The target is a PRD domain-containing protein from Fusobacterium, and the sequence used here may represent just one of its domains. The binding site was a largely helical surface bordered by a loop, with nonpolar patches lying among charged side chains.

Target sequence: MKELLKDVQTRLKMSDEEFDMYLPDAEHTTKILKEEKIEFLPDFKLVFYAHMISLAKRLKEDIALDCGDDCPEDEVEREAIEVSEKIIIPLAEKYKRDLNRMEIVLAAIQLQLAMEMQKEN

Starting design, a 67-residue minibinder: DESRERAERLARMLLKMFEKIAKKLEKANDGEDDDDEDDDDDEILAVFEVEARLYERPDDKEERLEQ

Here is the predicted structure of the unmutated complex.
Amino acid sequence: MKELLKDVQTRLKMSDEEFDMYLPDAEHTTKILKEEKIEFLPDFKLVFYAHMISLAKRLKEDIALDCGDDCPEDEVEREAIEVSEKIIIPLAEKYKRDLNRMEIVLAAIQLQLAMEMQKEN
Amino acid sequence: DESRERAERLARMLLKMFEKIAKKLEKANDGEDDDDEDDDDDEILAVFEVEARLYERPDDKEERLEQ
């Protein structure tokens, strides 16, 4: 885990000081993943944490992403959506931002794929 | 086979969302760039580009690498 988070920090080009501000958000993400028994393969794990810390930074800086009118939430299983909400809603509350459903869906797709990969193993 | 097809559909949907996000970020830079380092959008795009490469179909990856 510490080596993975170091790779995430490098990928995001964050100083130690800035990255330390987001470590609690990474720990929150890990807590939810453990509770839900979700395990990513190593490359997918790195990317998911980079995405979540990038999200935390976007929430802090009030950067809203927009993928247009196509937000395919109904294509994603409810279980994956609920796990994504457990991770992201507390982050949005922490940074005092409105919940962005696109961010919920982006993370939920990755979570659903991880859960499907686990079932094959 | 249905599980694989669903995974491929979800990955393609994720890639489509990333492409639209990247396009909109490029538009925002054109009109609202304060020229004060502007690296934040590049960092966001880099994260999504890595995600896109990770979820890319194997056949598409092979084609890209051959070029």

The binder's first helix lay against target Leu106, Ile109 and Leu113 and the loop around Cys67 and Pro72. Its second helix ran past target Phe44, Val47, His51 and Arg58. All structures and binding changes described here were computed rather than measured. Each variant was made from, and compared with, the current lead, initially the starting design.

## Variant 1: V50I

The replacement V50I, in the second helix, was predicted to be neutral. Binder Val50 had rested against target Arg11, whereas isoleucine only grazed Arg11 and Val47. Elsewhere, target Ile109 exchanged binder Met13 for Leu10 as a packing partner. The extra carbon apparently added little, and the starting design remained the current lead.

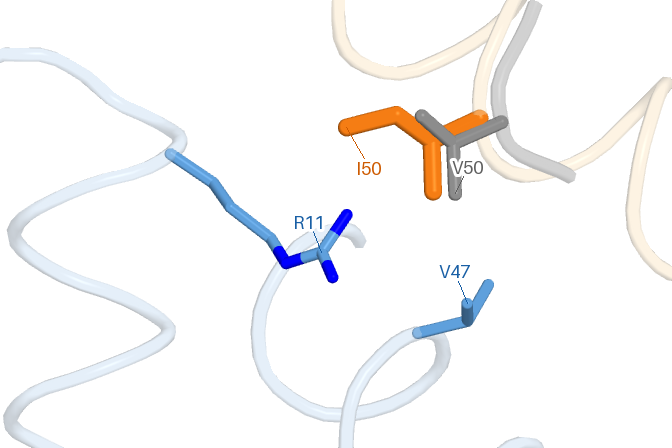
V50I near target Arg11 and Val47, with the old side chain in gray, the new one in orange and target residues in blue. In every panel, a dashed line is a polar contact in that particular model; only those that persist from model to model count as bonds in the text.

## Variant 2: L25D, E43D, Y55W

Combining L25D, E43D and Y55W lowered predicted affinity. Binder Leu25 had brushed target Leu65, binder Glu43 had formed a salt bridge with target Lys57, and binder Tyr55 had packed against target Phe44, Gln110 and Leu113. A shorter acid or a larger ring might fit poorly, but the variant had no reliable pose to show this.

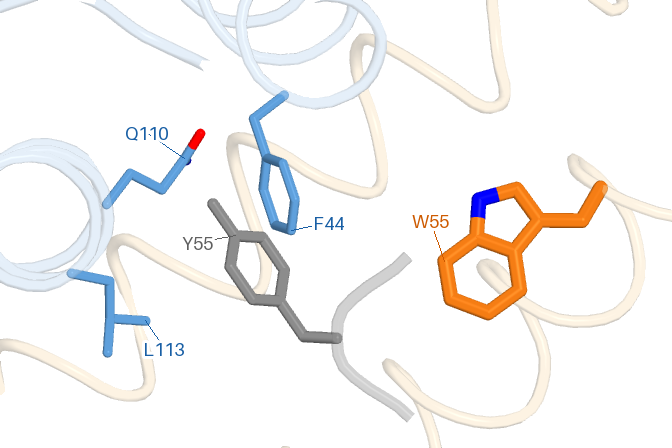
Y55W, overlaid on the current lead's pose, with target Phe44, Gln110 and Leu113.

## Variant 3: R6Q, R9K, Y55W

With R6Q, R9K and Y55W, the design came out behind in the prediction, and its placement was uncertain. Glutamine removed the charge that paired binder Arg6 with target Glu116, while lysine kept the charge of binder Arg9 near target Glu75. The recurrence of Y55W cast suspicion on tryptophan without isolating its effect.

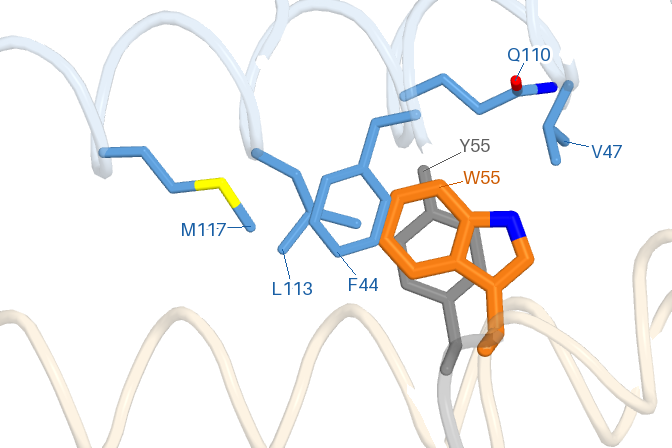
Y55W among target Phe44, Val47, Gln110, Leu113 and Met117.

## Variant 4: L10I, E43A, Y55L

Computed binding went down with L10I, E43A and Y55L, and no dependable pose emerged. Binder Leu10 had packed against target Gln112 and Leu113, where isoleucine's different branching might fit less well. The other replacements removed the acid facing target Lys57 and the ring beside target Phe44, so any of them could have contributed.

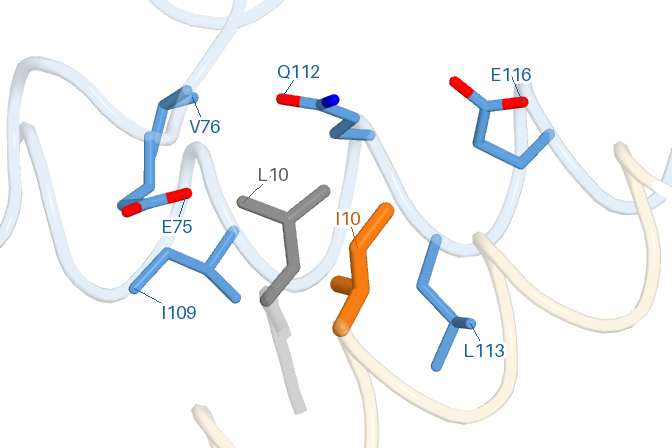
L10I with target Glu75, Ile109, Gln112 and Leu113.

## Variant 5: K24E, V47I, F48N

The set K24E, V47I and F48N was predicted to be deleterious. Binder Lys24 had formed a salt bridge with target Asp66, which glutamate would be expected to repel. Isoleucine added bulk by target Ser54, and polar asparagine replaced a ring contacting target His51, Leu65 and Leu106. The new contacts could not be established.

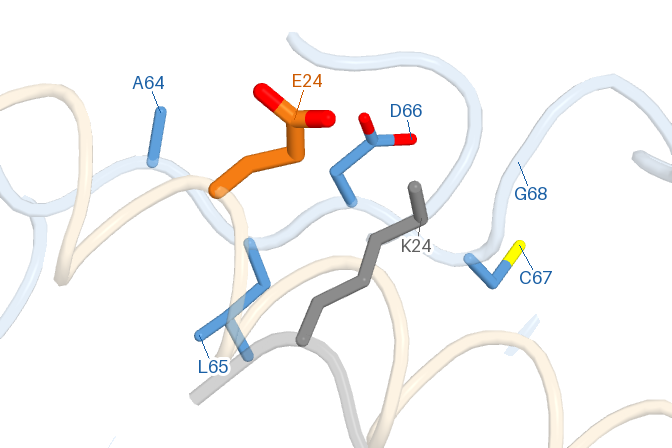
K24E, superimposed on the current lead's pose, beside target Leu65, Asp66 and Cys67.

## Variant 6: F48E

On its own, F48E made predicted affinity fall sharply. Binder Phe48, in the second helix, had nestled against target His51, Leu65 and Leu106. Although the variant could not be placed confidently, a likely explanation is that it lost nonpolar packing and put a charge where water had limited access.

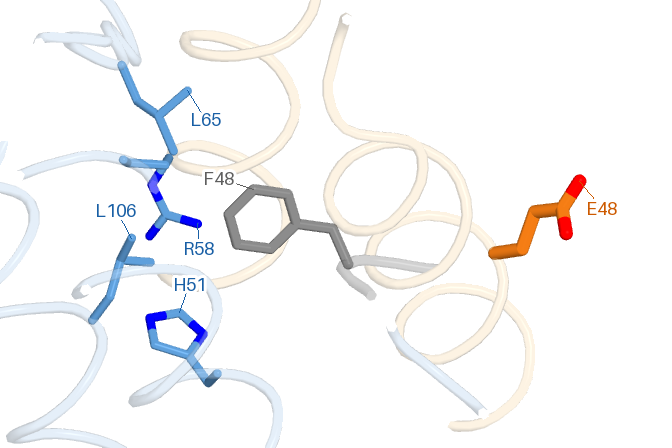
F48E, laid onto the current lead's pose, with target His51, Arg58, Leu65 and Leu106.

## Variant 7: L14F

In the first helix, L14F was predicted to impair binding. Binder Leu14 had fitted against target Leu106 and Ile109, and phenylalanine gave no trustworthy pose. Both side chains are hydrophobic, so the difficulty probably lay in the size or shape of the rigid ring.

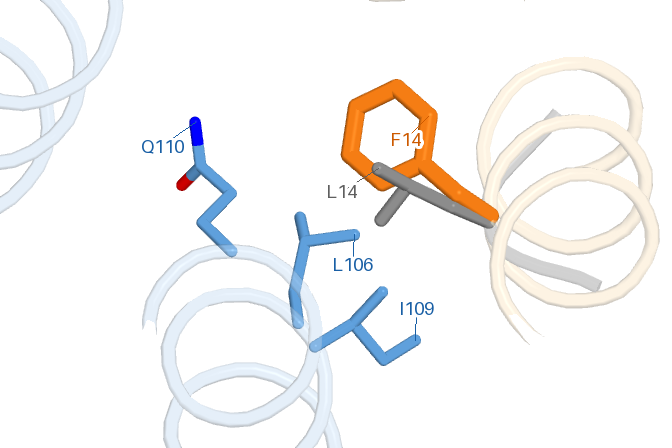
L14F facing target Leu106, Ile109 and Gln110.

## Variant 8: E51K

The charge reversal E51K came out behind in the prediction. Binder Glu51 had packed against target Val47 and His51 and hydrogen-bonded to that histidine. Lysine's charged amine cannot accept a hydrogen bond as a carboxylate can, which may explain the result, although the variant's position was unresolved.

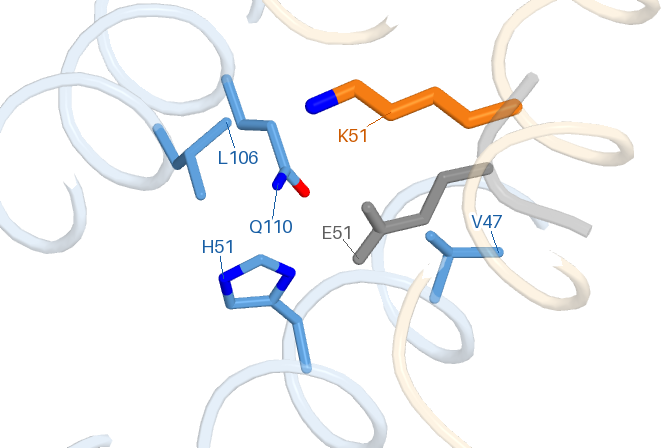
E51K, overlaid on the current lead's pose, with target Val47, His51, Leu106 and Gln110.

## Variant 9: L54T

Computed binding hardly changed with L54T. At this second-helix position, threonine kept leucine's contacts with target Phe44 and Val47 but lost Asp43. Neighboring binder Tyr55 gained a hydrogen bond to target Gln110, perhaps compensating. The replacement was not carried forward.

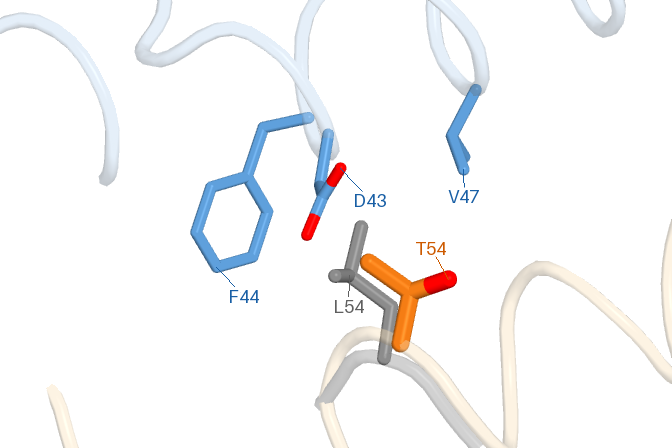
L54T beside target Asp43, Phe44 and Val47.

## Variant 10: D39A, E51K, L54M

Together, D39A, E51K and L54M were predicted to be deleterious, and the binding geometry was unclear. Binder Asp39 had lacked a steady partner, while binder Leu54 had covered target Asp43, Phe44 and Val47. E51K had already lowered predicted affinity alone, making a disrupted bond to target His51 the simplest explanation.

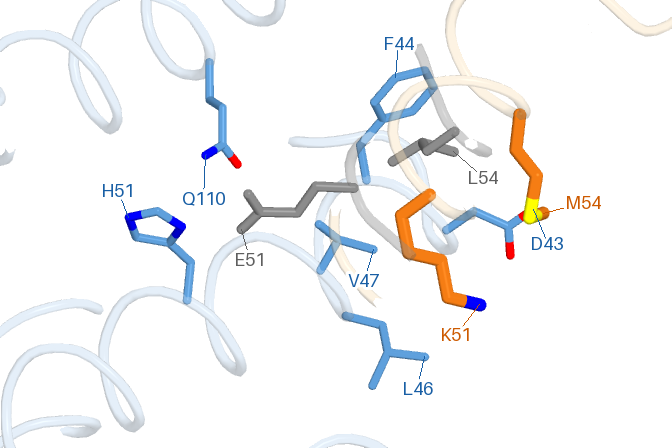
E51K and L54M, laid onto the current lead's pose, near target Asp43, Phe44, Val47 and His51.

## Variant 11: A7Q, V47L, V50I

With A7Q, V47L and V50I, predicted affinity rose, and this variant became the current lead. Binder Ala7 had scarcely reached target Leu113 and Glu116, whereas glutamine packed against both and hydrogen-bonded to target Glu120. Binder Leu47 met target Ala50, where valine had met Ser54. Binder Leu10 also gained target Ile109, while binder Ile44 lost target Ile63.

Since V50I alone had been neutral, the gain probably came from the longer reach at position 7 or 47, though their effects were not separated.

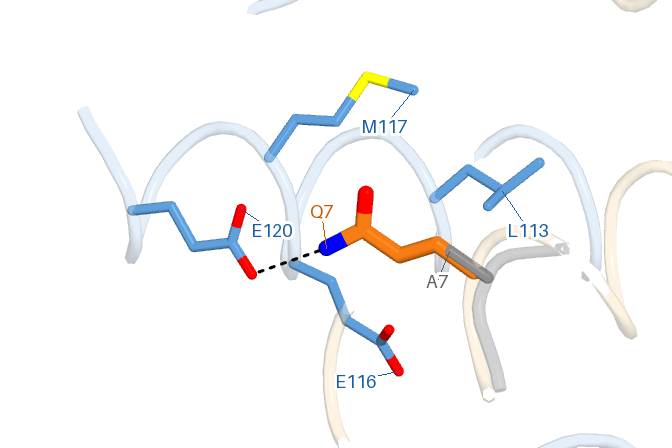
A7Q with target Leu113, Glu116, Met117 and Glu120.

## Variant 12: K24N, E51Q, Y55S

The combination K24N, E51Q and Y55S fell far behind the current lead in the prediction and had no well-defined pose. It removed the positive charge paired with target Asp66, neutralized the acid bonded to target His51, and deleted the ring against target Phe44, Gln110 and Leu113. Losses on both binder helices may have added up.

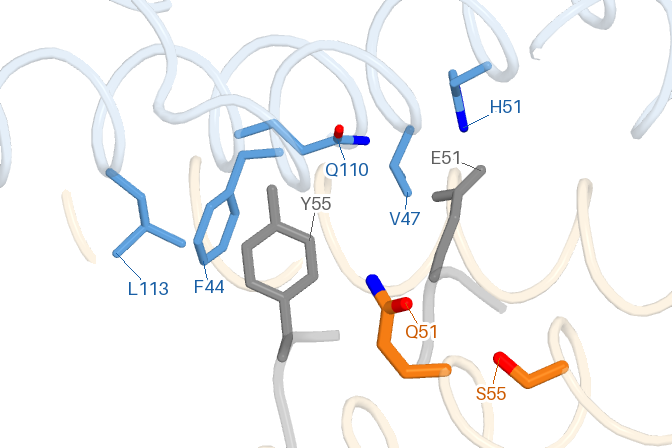
E51Q and Y55S, superimposed on the current lead's pose, with target Phe44, His51, Gln110 and Leu113.

## Variant 13: F18E

The single replacement F18E was predicted to improve binding and joined the current lead. Binder Phe18, in the first helix, had packed against target Leu106, but glutamate only skimmed Leu106 and His51. Packing changed elsewhere too: binder Asp40 and Ile44 gained target Ile63 and Leu65, respectively, while binder Leu10, Ile21 and Phe48 lost target Ile109, Leu106 and His51. Binder Glu43 also came near the like-charged target Glu61. These mixed changes did not explain the gain.

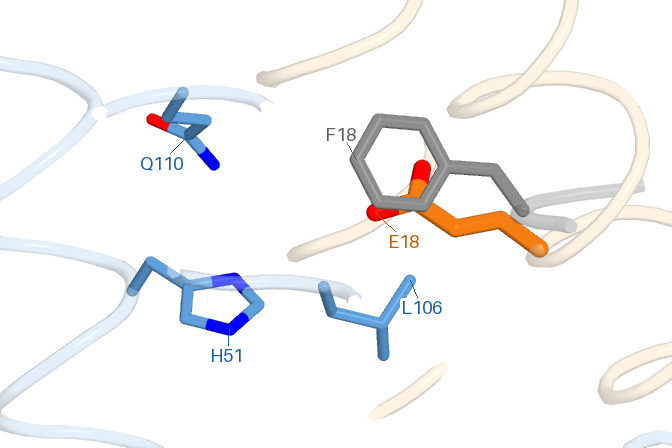
F18E near target His51, Leu106 and Gln110.

## Variant 14: R6K, L14A, E43A

Introducing R6K, L14A and E43A sent computed binding steeply down. Binder Arg6 had formed salt bridges with target Glu77 and Glu116, which lysine might not reproduce. The alanines cut back the side chain packed against target Leu106 and Ile109 and removed the partner of target Lys57. No pose was convincing, and the individual effects remained unknown.

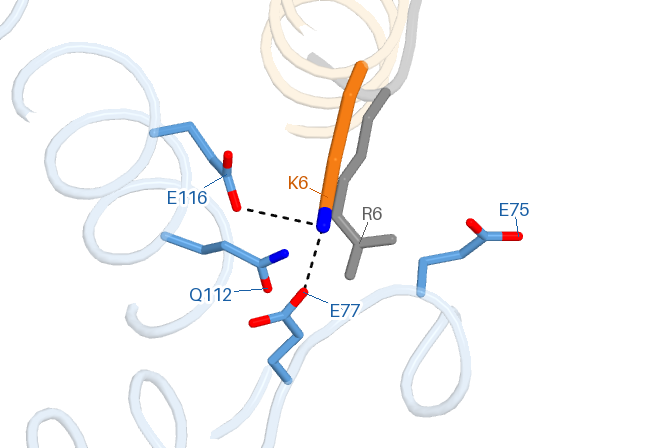
R6K among target Glu75, Glu77, Gln112 and Glu116.

## Variant 15: A11M, M17Y, L54Y

The replacements A11M, M17Y and L54Y were jointly predicted to be strongly deleterious, and the binder shifted on the target. Binder Tyr17 exchanged methionine's contacts with target Cys71 and Val105 for Cys67, Met102 and a hydrogen bond to Asp70. Binder Met11 made only glancing contacts, and binder Tyr54 retained just target Phe44. Binder Leu14, Lys20 and Lys24 lost packing against target Leu106, Cys67 and Asp66, respectively. The combined bulk may have displaced the helices, but no single replacement could be blamed.

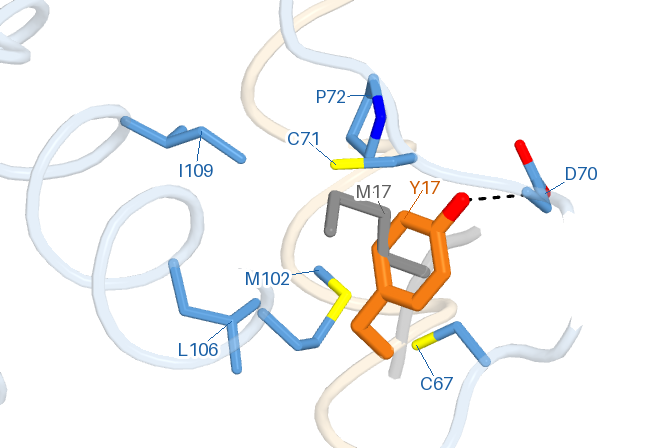
M17Y with target Cys67, Asp70, Pro72, Met102 and Leu106.

## Variant 16: L10Y, I44S, E51G

After L10Y, I44S and E51G, predicted affinity dropped greatly, leaving no credible pose. Tyrosine may have crowded the space that binder Leu10 occupied by target Glu75, Gln112 and Leu113. Serine offered less nonpolar surface to target Arg58 and Leu65. Glycine, which tends to destabilize helices, removed the side chain hydrogen-bonded to target His51 and Gln110.

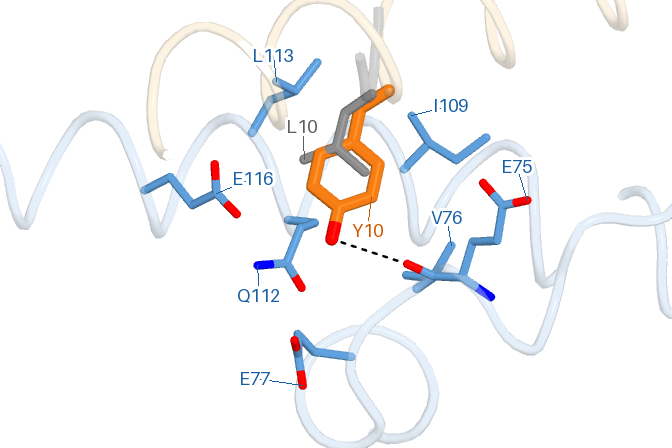
L10Y beside target Glu75, Ile109, Gln112 and Leu113.

## Variant 17: R4H, L10V, E51A

A variant carrying R4H, L10V and E51A was predicted to impair binding severely and could not be reliably positioned. Binder Arg4 had only brushed target Glu120. Shortening binder Leu10 and removing the hydrogen bonds of binder Glu51 therefore seemed the likelier causes, although neither was isolated.

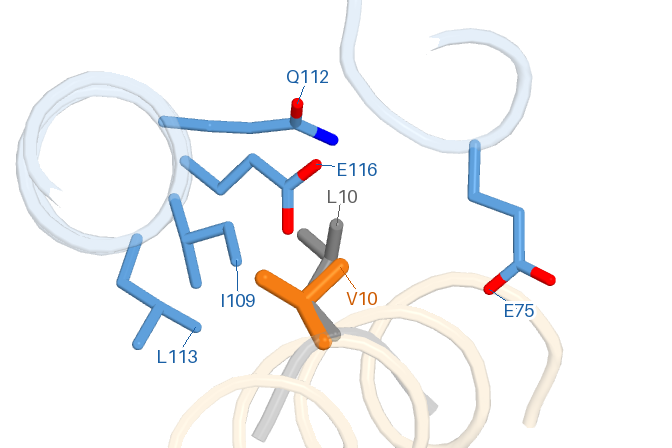
L10V facing target Glu75, Ile109, Gln112, Leu113 and Glu116.

## Variant 18: D40I

In the prediction, D40I came out level with the current lead and was not retained. Binder Asp40, in the second helix, had touched target Ile63 and sat near the like-charged Glu61. Isoleucine removed that pairing, kept target Ile63 and added Lys57. These seemingly helpful changes suggested, by their small effect, that this position mattered little.

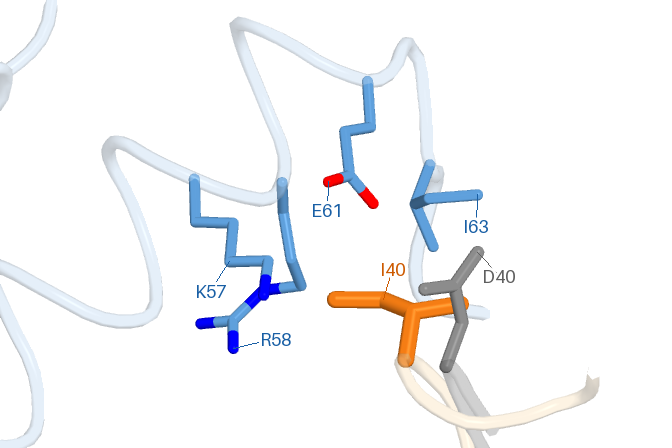
D40I with target Lys57, Arg58, Glu61 and Ile63.

## Variant 19: M17Y, D39A, E62M

The set M17Y, D39A and E62M was predicted to be beneficial and was carried forward. Binder Tyr17 kept methionine's contacts with target Cys71, Pro72 and Val105, lost Leu106, and added Cys67, Met102 and Ile109. It also hydrogen-bonded to the backbone of target Pro72. Binder Leu10 regained target Ile109, while binder Met13 lost target Pro72.

Binder positions 39 and 62 made no steady target contact before or after, so tyrosine was the likeliest contributor, though it was not tested alone. The contrast with variant 15 suggested that the accompanying replacements mattered.

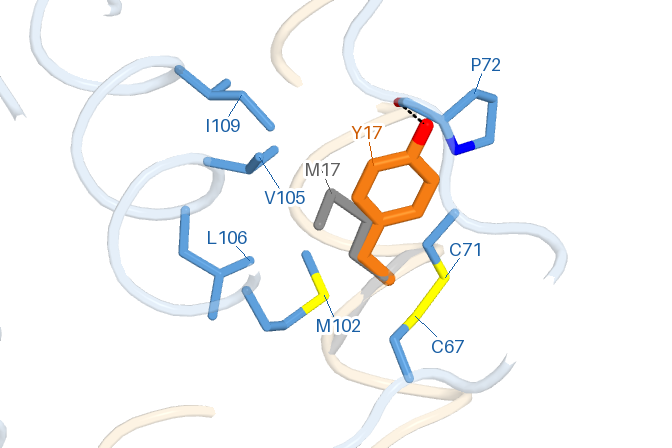
M17Y among target Cys67, Cys71, Pro72, Met102, Val105 and Ile109.

## The resulting design

The best design was variant 19, which carried A7Q, M17Y, F18E, D39A, V47L, V50I and E62M. It came out far ahead of the start in the prediction, with a confidently modelled interface.

Final sequence: DESRERQERLARMLLKYEEKIAKKLEKANDGEDDDDEDADDDEILALFEIEARLYERPDDKMERLEQ

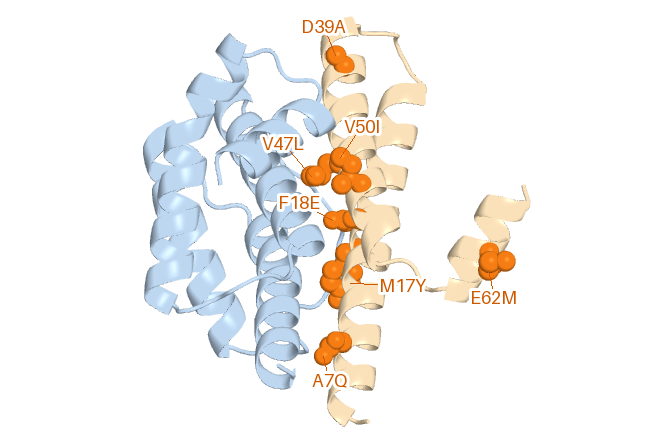
The final complex, with the target pale blue, the binder pale orange and side chains that differ from the start as orange spheres.

On the binder's first helix, the predictions favored leucines at positions 10 and 14 against the target patch of Leu106, Ile109 and Leu113. Binder Tyr17 and Ile21 supplied aromatic and aliphatic packing between the target loop and Met102. Polar partners flanked this core: binder Arg6, Gln7 and Lys24 met target Glu116, Glu120 and Asp66, respectively.

On the second helix, they favored binder Glu51 for hydrogen bonds to target His51 and Gln110, and binder Tyr55 against target Phe44 and Leu113. Aliphatic side chains at binder positions 44 and 47, and binder Glu43 opposite target Lys57, extended the interface. Binder positions 40, 50 and 54 each tolerated a replacement.

The predictions argued against phenylalanine at binder position 14, lysine at 51 and glutamate at 48, although Phe48 was no longer a main contact in the final design. Every variant altering binder Arg6, Leu10, Lys24, Glu43 or Tyr55 also lost predicted affinity, but always with other replacements present. The effect of charge depended on location: changing phenylalanine to glutamate was strongly disfavored at binder position 48 and favored at 18.